The target is an ATP-binding protein from Streptomyces.

Target sequence: MRGVPARAAEARNFVHDLLHRTASPVDDLALVDALLVTTELVTNAQRHAGGLTGFTARIVDGYLELAVEDGSEHCPTAPAPRRPGTTGGYGWPLIQRLARTVDIALTATGKTIRVTLPL

Starting minibinder sequence: SKEELEERFEHLLFLKEAAIRMKDEIEEEYKEDPDLSEEEKKRDKKILKYIENYIKRLDKKMEEIAKELKEVEENQ

Co-folded model of the target and the binder:
């Protein structure tokens, strides 16, 4: 049994299906916002922490709650300057602009980044 | 206010740029395609359509803000 997505695509599909199962319809703009944040959280764990050790998504009181666990105690910071010809590096400011709340908790084995998004 | 309109425009532009990058990354995954299941490919194609519509809606909002900015400048 696998409880952790191996790729951003798996996480996006899980969130897509979750948001379509809700009793209340989710606006397409909010759906894509959620997919953008999901992709950046997973990609951040893959690039900087060697992968995810946990992933949860659930809907609480009209908000999407996302949590990503990884094995790194390094907290995200402002992105480093990007070199020409590279991709990525926009993830943390994107999360900060779209999320209602962001919480980072250190754990015995790494960290959990928990965000909530308005739906 | 003019400043509020400019901030909203820049916010939408930032989101549009992020959405274009996600779209490009998903399209590259399809071309390389070593490990995606058929169900994952099908869902990602739906997600690409959502992203395309998202970008179109952001463009429309930015055009509306640009019109408002021109009206504010002309009335000064």
């Amino acid at each position: 049994m696998r409880g952790v997505p191996a790729r951003a695509a798996e996480a996006r599909n899980f969130v897509h299906d979750l948001l379509h199962r809700t009793a209340s319809p989710v606006d397409d703009l909010a759906l894509v916002d959620a997919l953008l944040v999901t992709t950046e959280l997973v990609t951040n764990a893959q690039r900087h922490a060697g992968g995810l050790t946990g992933f949860t998504a659930r809907i609480v009181d009209g908000y999407l709650e996302l949590a990503v666990e990884d094995g790194s105690e390094h907290c995200p910071t402002a992105p480093a300057p990007r070199r020409p010809g590279t991709t990525g590096g926009y993830g943390w400011p994107l999360i900060q602009r779209l999320a209602r709340t962001v919480d980072i908790a250190l754990t015995a084995t790494g960290k959990t980044i928990r965000v909530t998004l308005p739906l | 206010s003019k400043e509020e309109l400019e901030e909203r425009f820049e916010h939408l532009l930032f989101l549009k740029e992020a959405a274009i990058r996600m779209k490009d990354e998903i399209e590259e995954e399809y071309k390389e395609d070593p490990d995606l299941s058929e169900e994952e490919k099908k869902r990602d194609k739906k997600i690409l359509k959502y992203i395309e519509n998202y970008i179109k809606r952001l463009d429309k909002k930015m055009e509306e803000i640009a019109k408002e900015l021109k009206e504010v400048e002309e009335n000064q």

All structures and binding changes described here are computed predictions, not experimental observations.

The first mutant is Lys46→Ser, in the binder's second helix, where the lysine has no lasting contact with the target. Benchmarked against the starting design, it ranks higher for predicted binding. Ser46 hydrogen-bonds to target His16, probably because its short side chain holds a hydroxyl at a suitable distance. This mutant becomes the template, the design that receives further mutations.

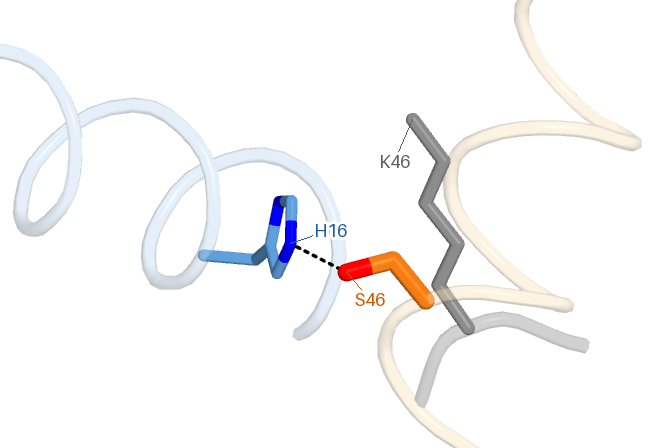
Lys46→Ser beside target His16, with the old side chain gray, the new one orange and the target blue. Each close-up shows one of several predicted models, with close polar atoms joined by dashes; the text goes by what most predictions agree on, which may be fewer bonds.

Tyr54→Phe removes the hydroxyl from a second-helix ring that rests against target Leu29, Val32 and Leu36 and hydrogen-bonds to Asp33. The model says this likely diminishes binding greatly, so Tyr54 stays. Phenylalanine keeps the hydrophobic contacts but loses the Asp33 bond, and binder Ser46 loses its bond too. New contacts from binder His11 and Arg21 do not compensate, suggesting that the hydroxyl is an important anchor.

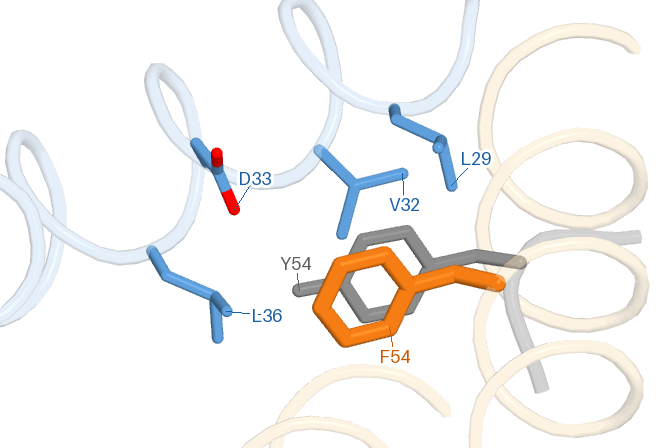
Tyr54→Phe with target Leu29, Val32, Asp33 and Leu36.

Leu15→Glu/Tyr50→Trp alters both helices. Leu15, in the first, touches target Leu98; Tyr50, in the second, hydrogen-bonds to target His20 and lies against Asp28 and Leu31. Applied to the template, the pair strongly disfavors predicted binding and is dropped. The model cannot place this binder reliably, leaving no contacts to interpret. A charge beside a leucine or an oversized ring could each be responsible.

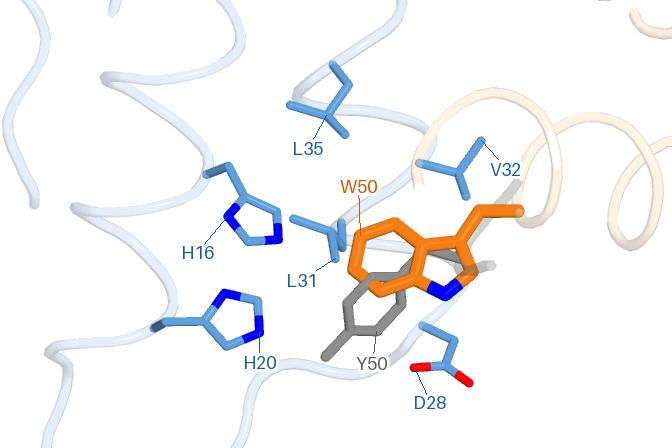
Tyr50→Trp with target His16, His20, Asp28, Leu31, Val32 and Leu35.

Phe14→Met replaces a first-helix ring nestled among target Tyr90, Pro93, Leu94 and Arg97. The mutant ranks about level with the template for predicted binding, and Phe14 stays. Methionine reaches only Tyr90 and Leu94, while binder Ala18 loses touch with Leu94. A flexible hydrophobic chain apparently suffices here.

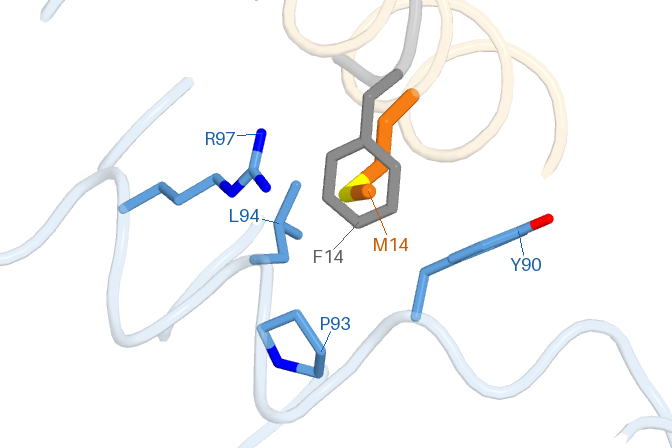
Phe14→Met with target Tyr90, Pro93, Leu94 and Arg97.

Asp44→Val changes a second-helix residue that only grazes target Asn13. According to the model, it likely enhances binding, and Val44 joins the template. Valine makes no persistent target contact, although binder Arg21 now meets target Tyr90. The contacts do not clearly explain the gain; removing a negative charge near an acidic target surface may help.

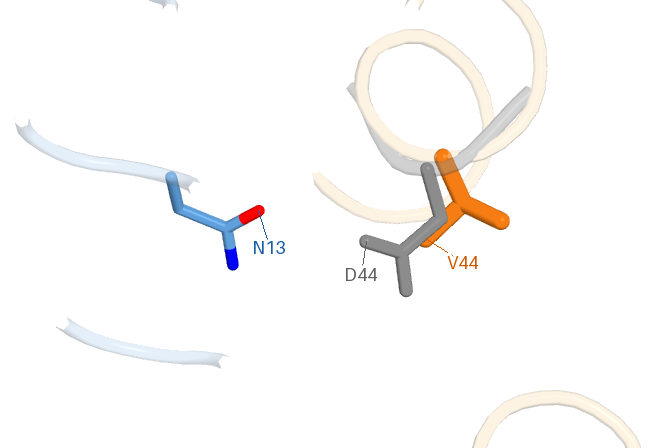
Asp44→Val beside target Asn13.

Arg43→Leu/Ile51→Tyr lies in the second helix. Arg43 touches target Asn13 and His16 and forms a salt bridge with Asp17, while Ile51 brushes target Val32. In the template, the pair is predicted to disfavor binding heavily and is discarded. Leu43 loses Asp17, and Tyr51 presses against Val32 and Leu36. Binder Met22 shifts from target Arg12 and Leu35 to Thr39, and binder Ser46 loses its hydrogen bond. The bulky tyrosine may displace its neighbors, though neither mutation is tested alone.

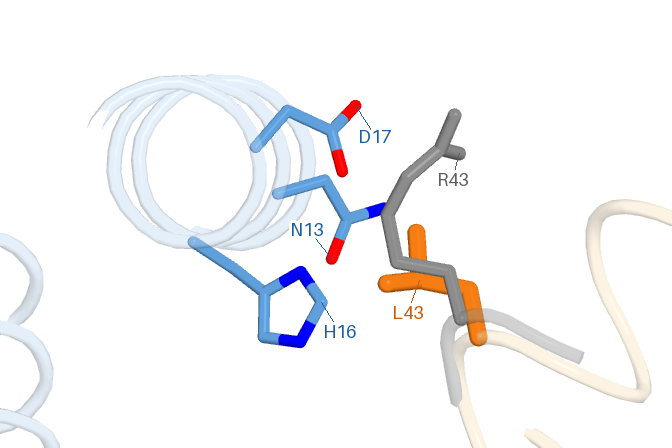
Arg43→Leu with target Asn13, His16 and Asp17.

Tyr50→Arg/Arg57→Phe replaces the tyrosine at target His20, Asp28 and Leu31, along with a second-helix arginine that pairs with target Asp27 and touches Leu29. Set against the template, the mutant ranks about equally for computed binding and is not kept. Arg50 forms a salt bridge with Asp28 and hydrogen-bonds to the target backbone at Val26 and Asp27, while Phe57 retains only Leu29. The new bonds may offset the loss of others, including that of binder Ser46.

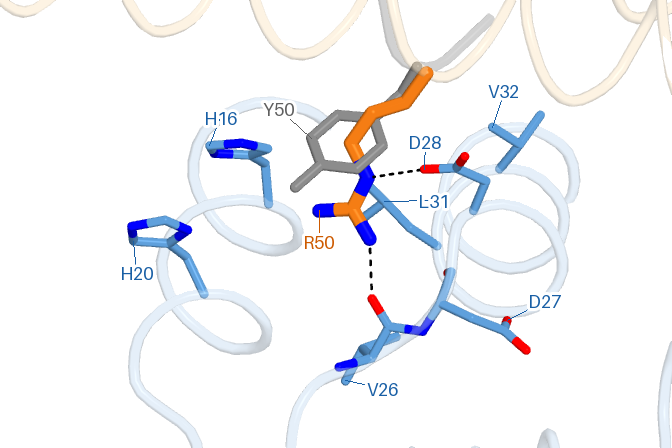
Tyr50→Arg with target residues including His20, Val26, Asp27, Asp28 and Leu31.

Arg43→Thr/Tyr50→Ser puts small hydroxyl-bearing residues in place of the arginine paired with target Asp17 and the tyrosine bonded to target His20. The model indicates that this likely enhances binding, and both mutations enter the template. Thr43 keeps target Asn13 and His16, Ser50 hydrogen-bonds to target Asp28, and binder Asn53 also reaches Asp28. Shorter side chains may let the helix settle more comfortably, but the credit cannot be assigned to either alone.

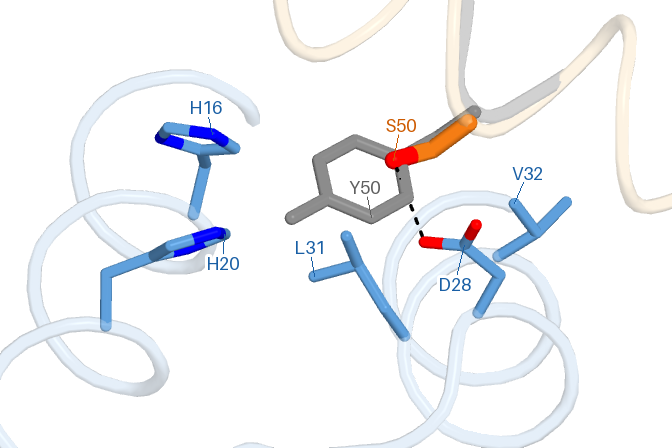
Tyr50→Ser with target His16, His20, Asp28, Leu31 and Val32.

Arg57→Gln takes the charge from the residue that bridges to target Asp27 and leans on Leu29. Applied to the template, it is neutral for predicted binding, so Arg57 remains. Glutamine keeps only the Leu29 contact. The salt bridge seems to add little, as is common when water competes for the charges.

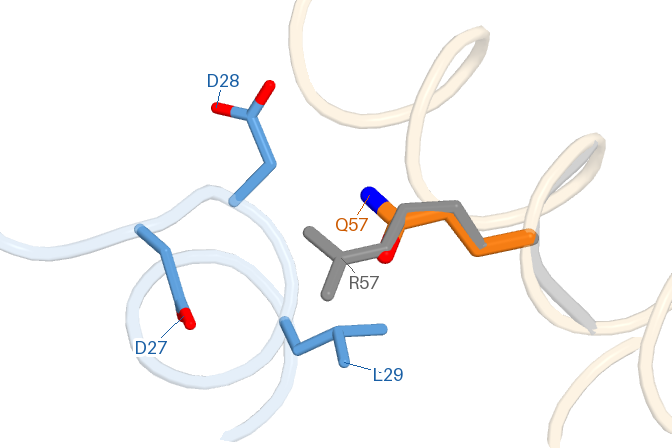
Arg57→Gln with target Asp27, Asp28 and Leu29.

Tyr30→Ala trims a first-helix ring that has no stable target contact. Its predicted binding ranks alongside the template's, and it is not adopted. Alanine likewise stays clear of the target, though binder Phe14 picks up target Pro93. The position probably lies outside the interface.

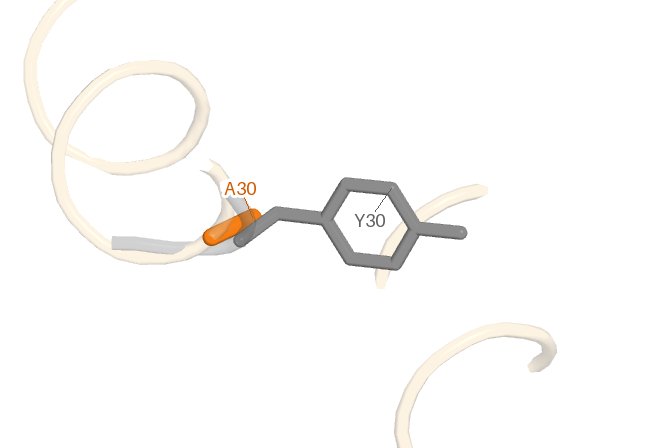
Tyr30→Ala, with no target residue near enough to draw.

Ile47→Met/Glu74→Ala changes two second-helix residues: Ile47 sits against target His16 and Leu35, while Glu74 has no regular partner on the target. By the model's account, the pair likely leaves binding unchanged, and the template stands. Met47 preserves both contacts and adds target Arg12, and Ala74 makes none. One hydrophobic chain seems to substitute for the other at position 47.

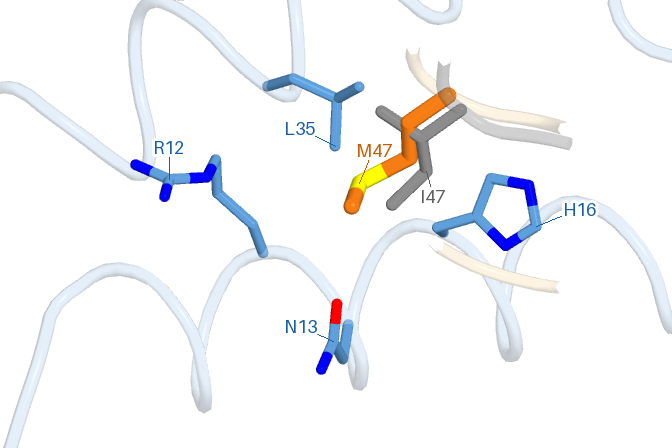
Ile47→Met with target Arg12, Asn13, His16 and Leu35.

Met22→Glu/Ile51→Val alters a first-helix methionine touching target Arg12, Leu35 and Leu36, and the isoleucine against target Val32. The combination is computed to be binding-neutral and is left out. Glu22 loses Leu35 but keeps Leu36, forms a salt bridge with Arg12 and hydrogen-bonds to target Thr39; Val51 still meets Val32. Binder Arg21 and Asp33 gain salt bridges to target Glu40 and Arg7, respectively. The cost of stripping water from these charges may cancel their benefit.

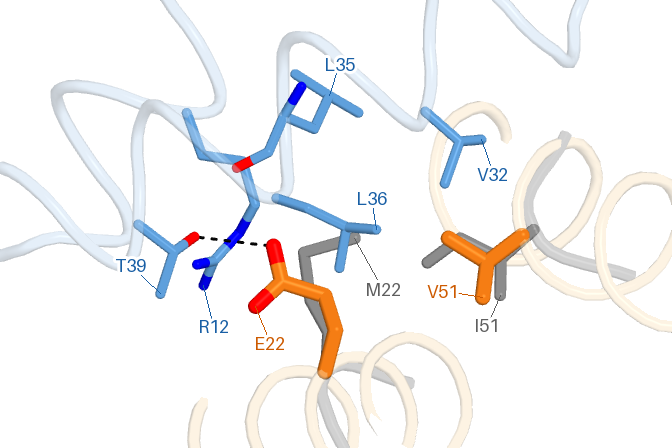
Met22→Glu/Ile51→Val with target Arg12, Val32, Leu35, Leu36 and Thr39.

Glu25→Asp shortens a first-helix side chain that just reaches target Thr39. Compared with the template, it ranks about the same for predicted binding, so Glu25 stays. Aspartate loses that marginal contact, which presumably contributes little.

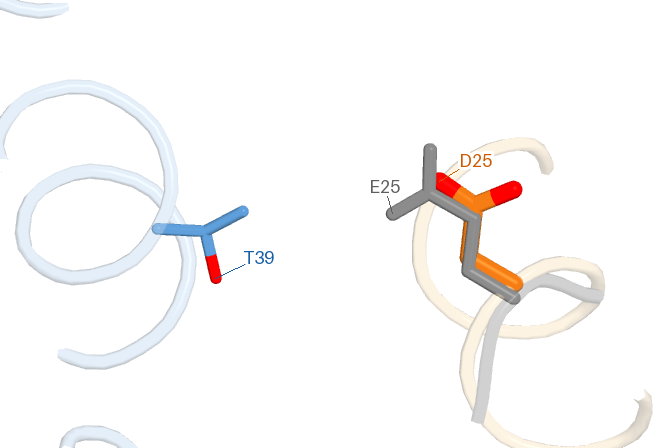
Glu25→Asp beside target Thr39.

Ala18→Tyr enlarges a first-helix residue in faint contact with target Leu36 and Leu94. The model suggests no real effect on binding, and Ala18 is retained. Tyrosine lies against target Glu40, Gly91 and Leu94, while binder Phe14 exchanges target Tyr90 for Pro93. There appears to be room for a ring, but filling it may merely redistribute the packing.

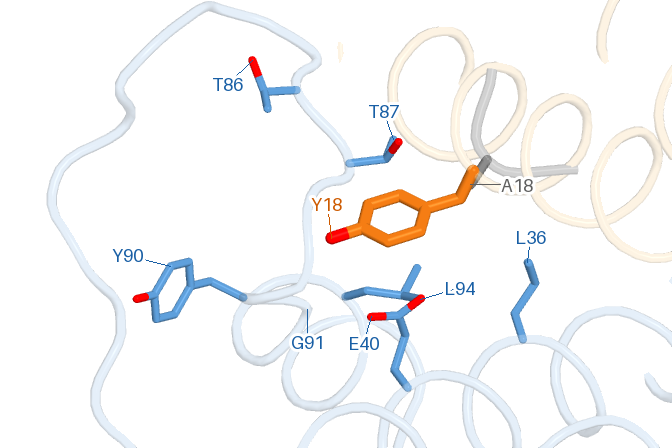
Ala18→Tyr with target residues including Leu36, Glu40, Tyr90, Gly91 and Leu94.

Glu29→Lys reverses a first-helix charge that forms a salt bridge with target Arg12. Introduced into the template, it is neutral for modelled binding and is not carried forward. Lysine finds no steady partner, suggesting that this bridge is dispensable and that the flexible chain can turn away from the arginine.

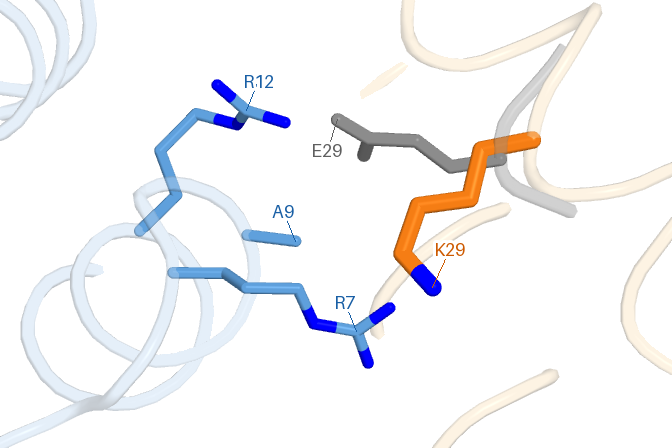
Glu29→Lys with target Arg7, Ala9 and Arg12.

Arg21→Lys/Arg57→Gln replaces a first-helix arginine that skims target Gly88, and the arginine at target Asp27 and Leu29. The mutant ranks on a par with the template for predicted binding, and both arginines stay. Lys21 and binder Glu17 contact target Tyr90, while Gln57 again keeps only Leu29. Since Arg57→Gln alone is also neutral, the lysine probably changes little.

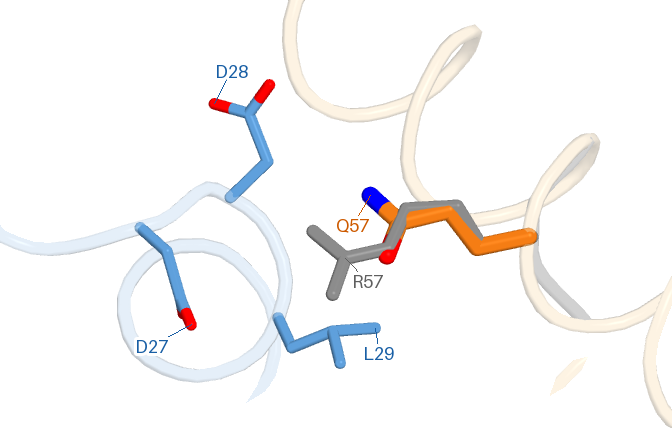
Arg57→Gln, from the double mutant, with target Asp27, Asp28 and Leu29.

Met22→Ile puts a branched side chain where methionine spans target Arg12, Leu35 and Leu36. From what the model says, it likely diminishes binding, so Met22 remains. Isoleucine touches only target Leu36 and Thr39, and binder Asn53 parts from target Asp28. The neutral mutant containing Glu22 shares these losses except for Arg12, so reaching that arginine may be what matters.

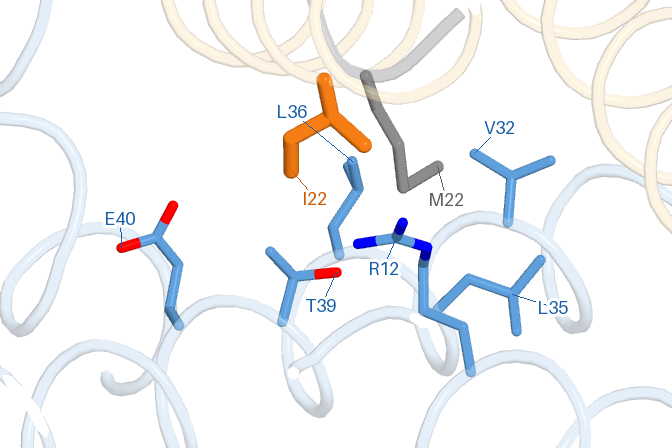
Met22→Ile with target Arg12, Val32, Leu35, Leu36, Thr39 and Glu40.

Ser50→Arg lengthens the residue that hydrogen-bonds to target Asp28. Applied to the template, it is predicted to be binding-neutral, and Ser50 stays. Arginine forms a salt bridge with Asp28, hydrogen-bonds to target His20 and the Val26 backbone, and touches Leu31. Immobilizing a long chain may cost what these contacts earn. The tie also suggests that small size at position 50 does not by itself explain the gain from Arg43→Thr/Tyr50→Ser.

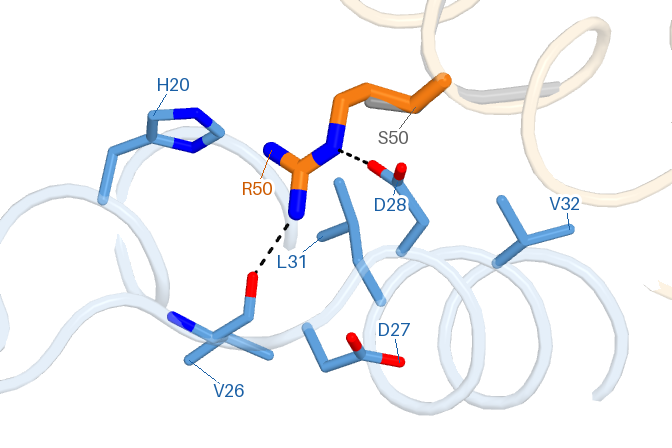
Ser50→Arg with target His20, Val26, Asp27, Asp28, Leu31 and Val32.

The best design overall carries Arg43→Thr/Asp44→Val/Lys46→Ser/Tyr50→Ser. It ranks far above the starting design for predicted binding, and its interface is modelled with confidence.

Final sequence: SKEELEERFEHLLFLKEAAIRMKDEIEEEYKEDPDLSEEEKKTVKSILKSIENYIKRLDKKMEEIAKELKEVEENQ

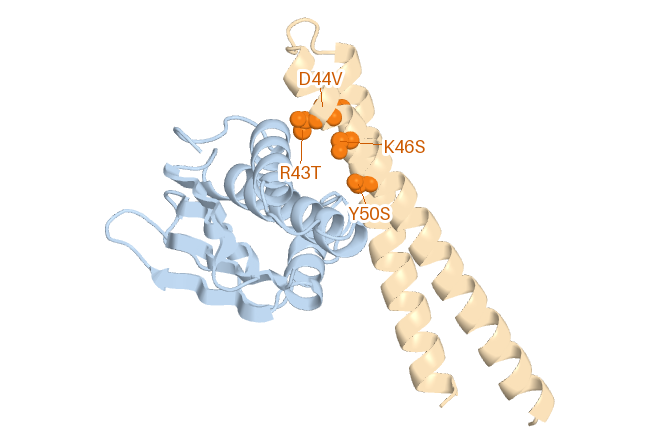
The final complex, with the target pale blue, the binder pale orange and the side chains that differ from the start as orange spheres.

Against this target, the predictions favor a hydrophobic center with well-placed hydrogen bonds around it. On the binder's second helix, position 54 wants tyrosine, whose ring covers target Leu29, Val32 and Leu36 while its hydroxyl reaches Asp33. Medium-sized hydrophobic residues at 47 and 51 extend that patch. Serine at 46 suits target His16, and valine is preferred to aspartate at 44. Threonine at 43 does well alongside serine or arginine at 50, either of which bonds to target Asp28.

On the first helix, position 22 appears to need a side chain that reaches target Arg12, as methionine does. Binder Phe14 and Leu15 cover the target patch around Leu94 and Leu98, with methionine tolerated at 14. The salt bridges from binder positions 29 and 57 each seem optional, and extra contacts alone do not reliably improve predicted binding.

The predictions argue against phenylalanine at 54 and isoleucine at 22. They also strongly disfavor Leu15→Glu/Tyr50→Trp and Arg43→Leu/Ile51→Tyr, which suggests caution with larger rings in the middle of the second helix and with charge at position 15, although those mutations are seen only in pairs.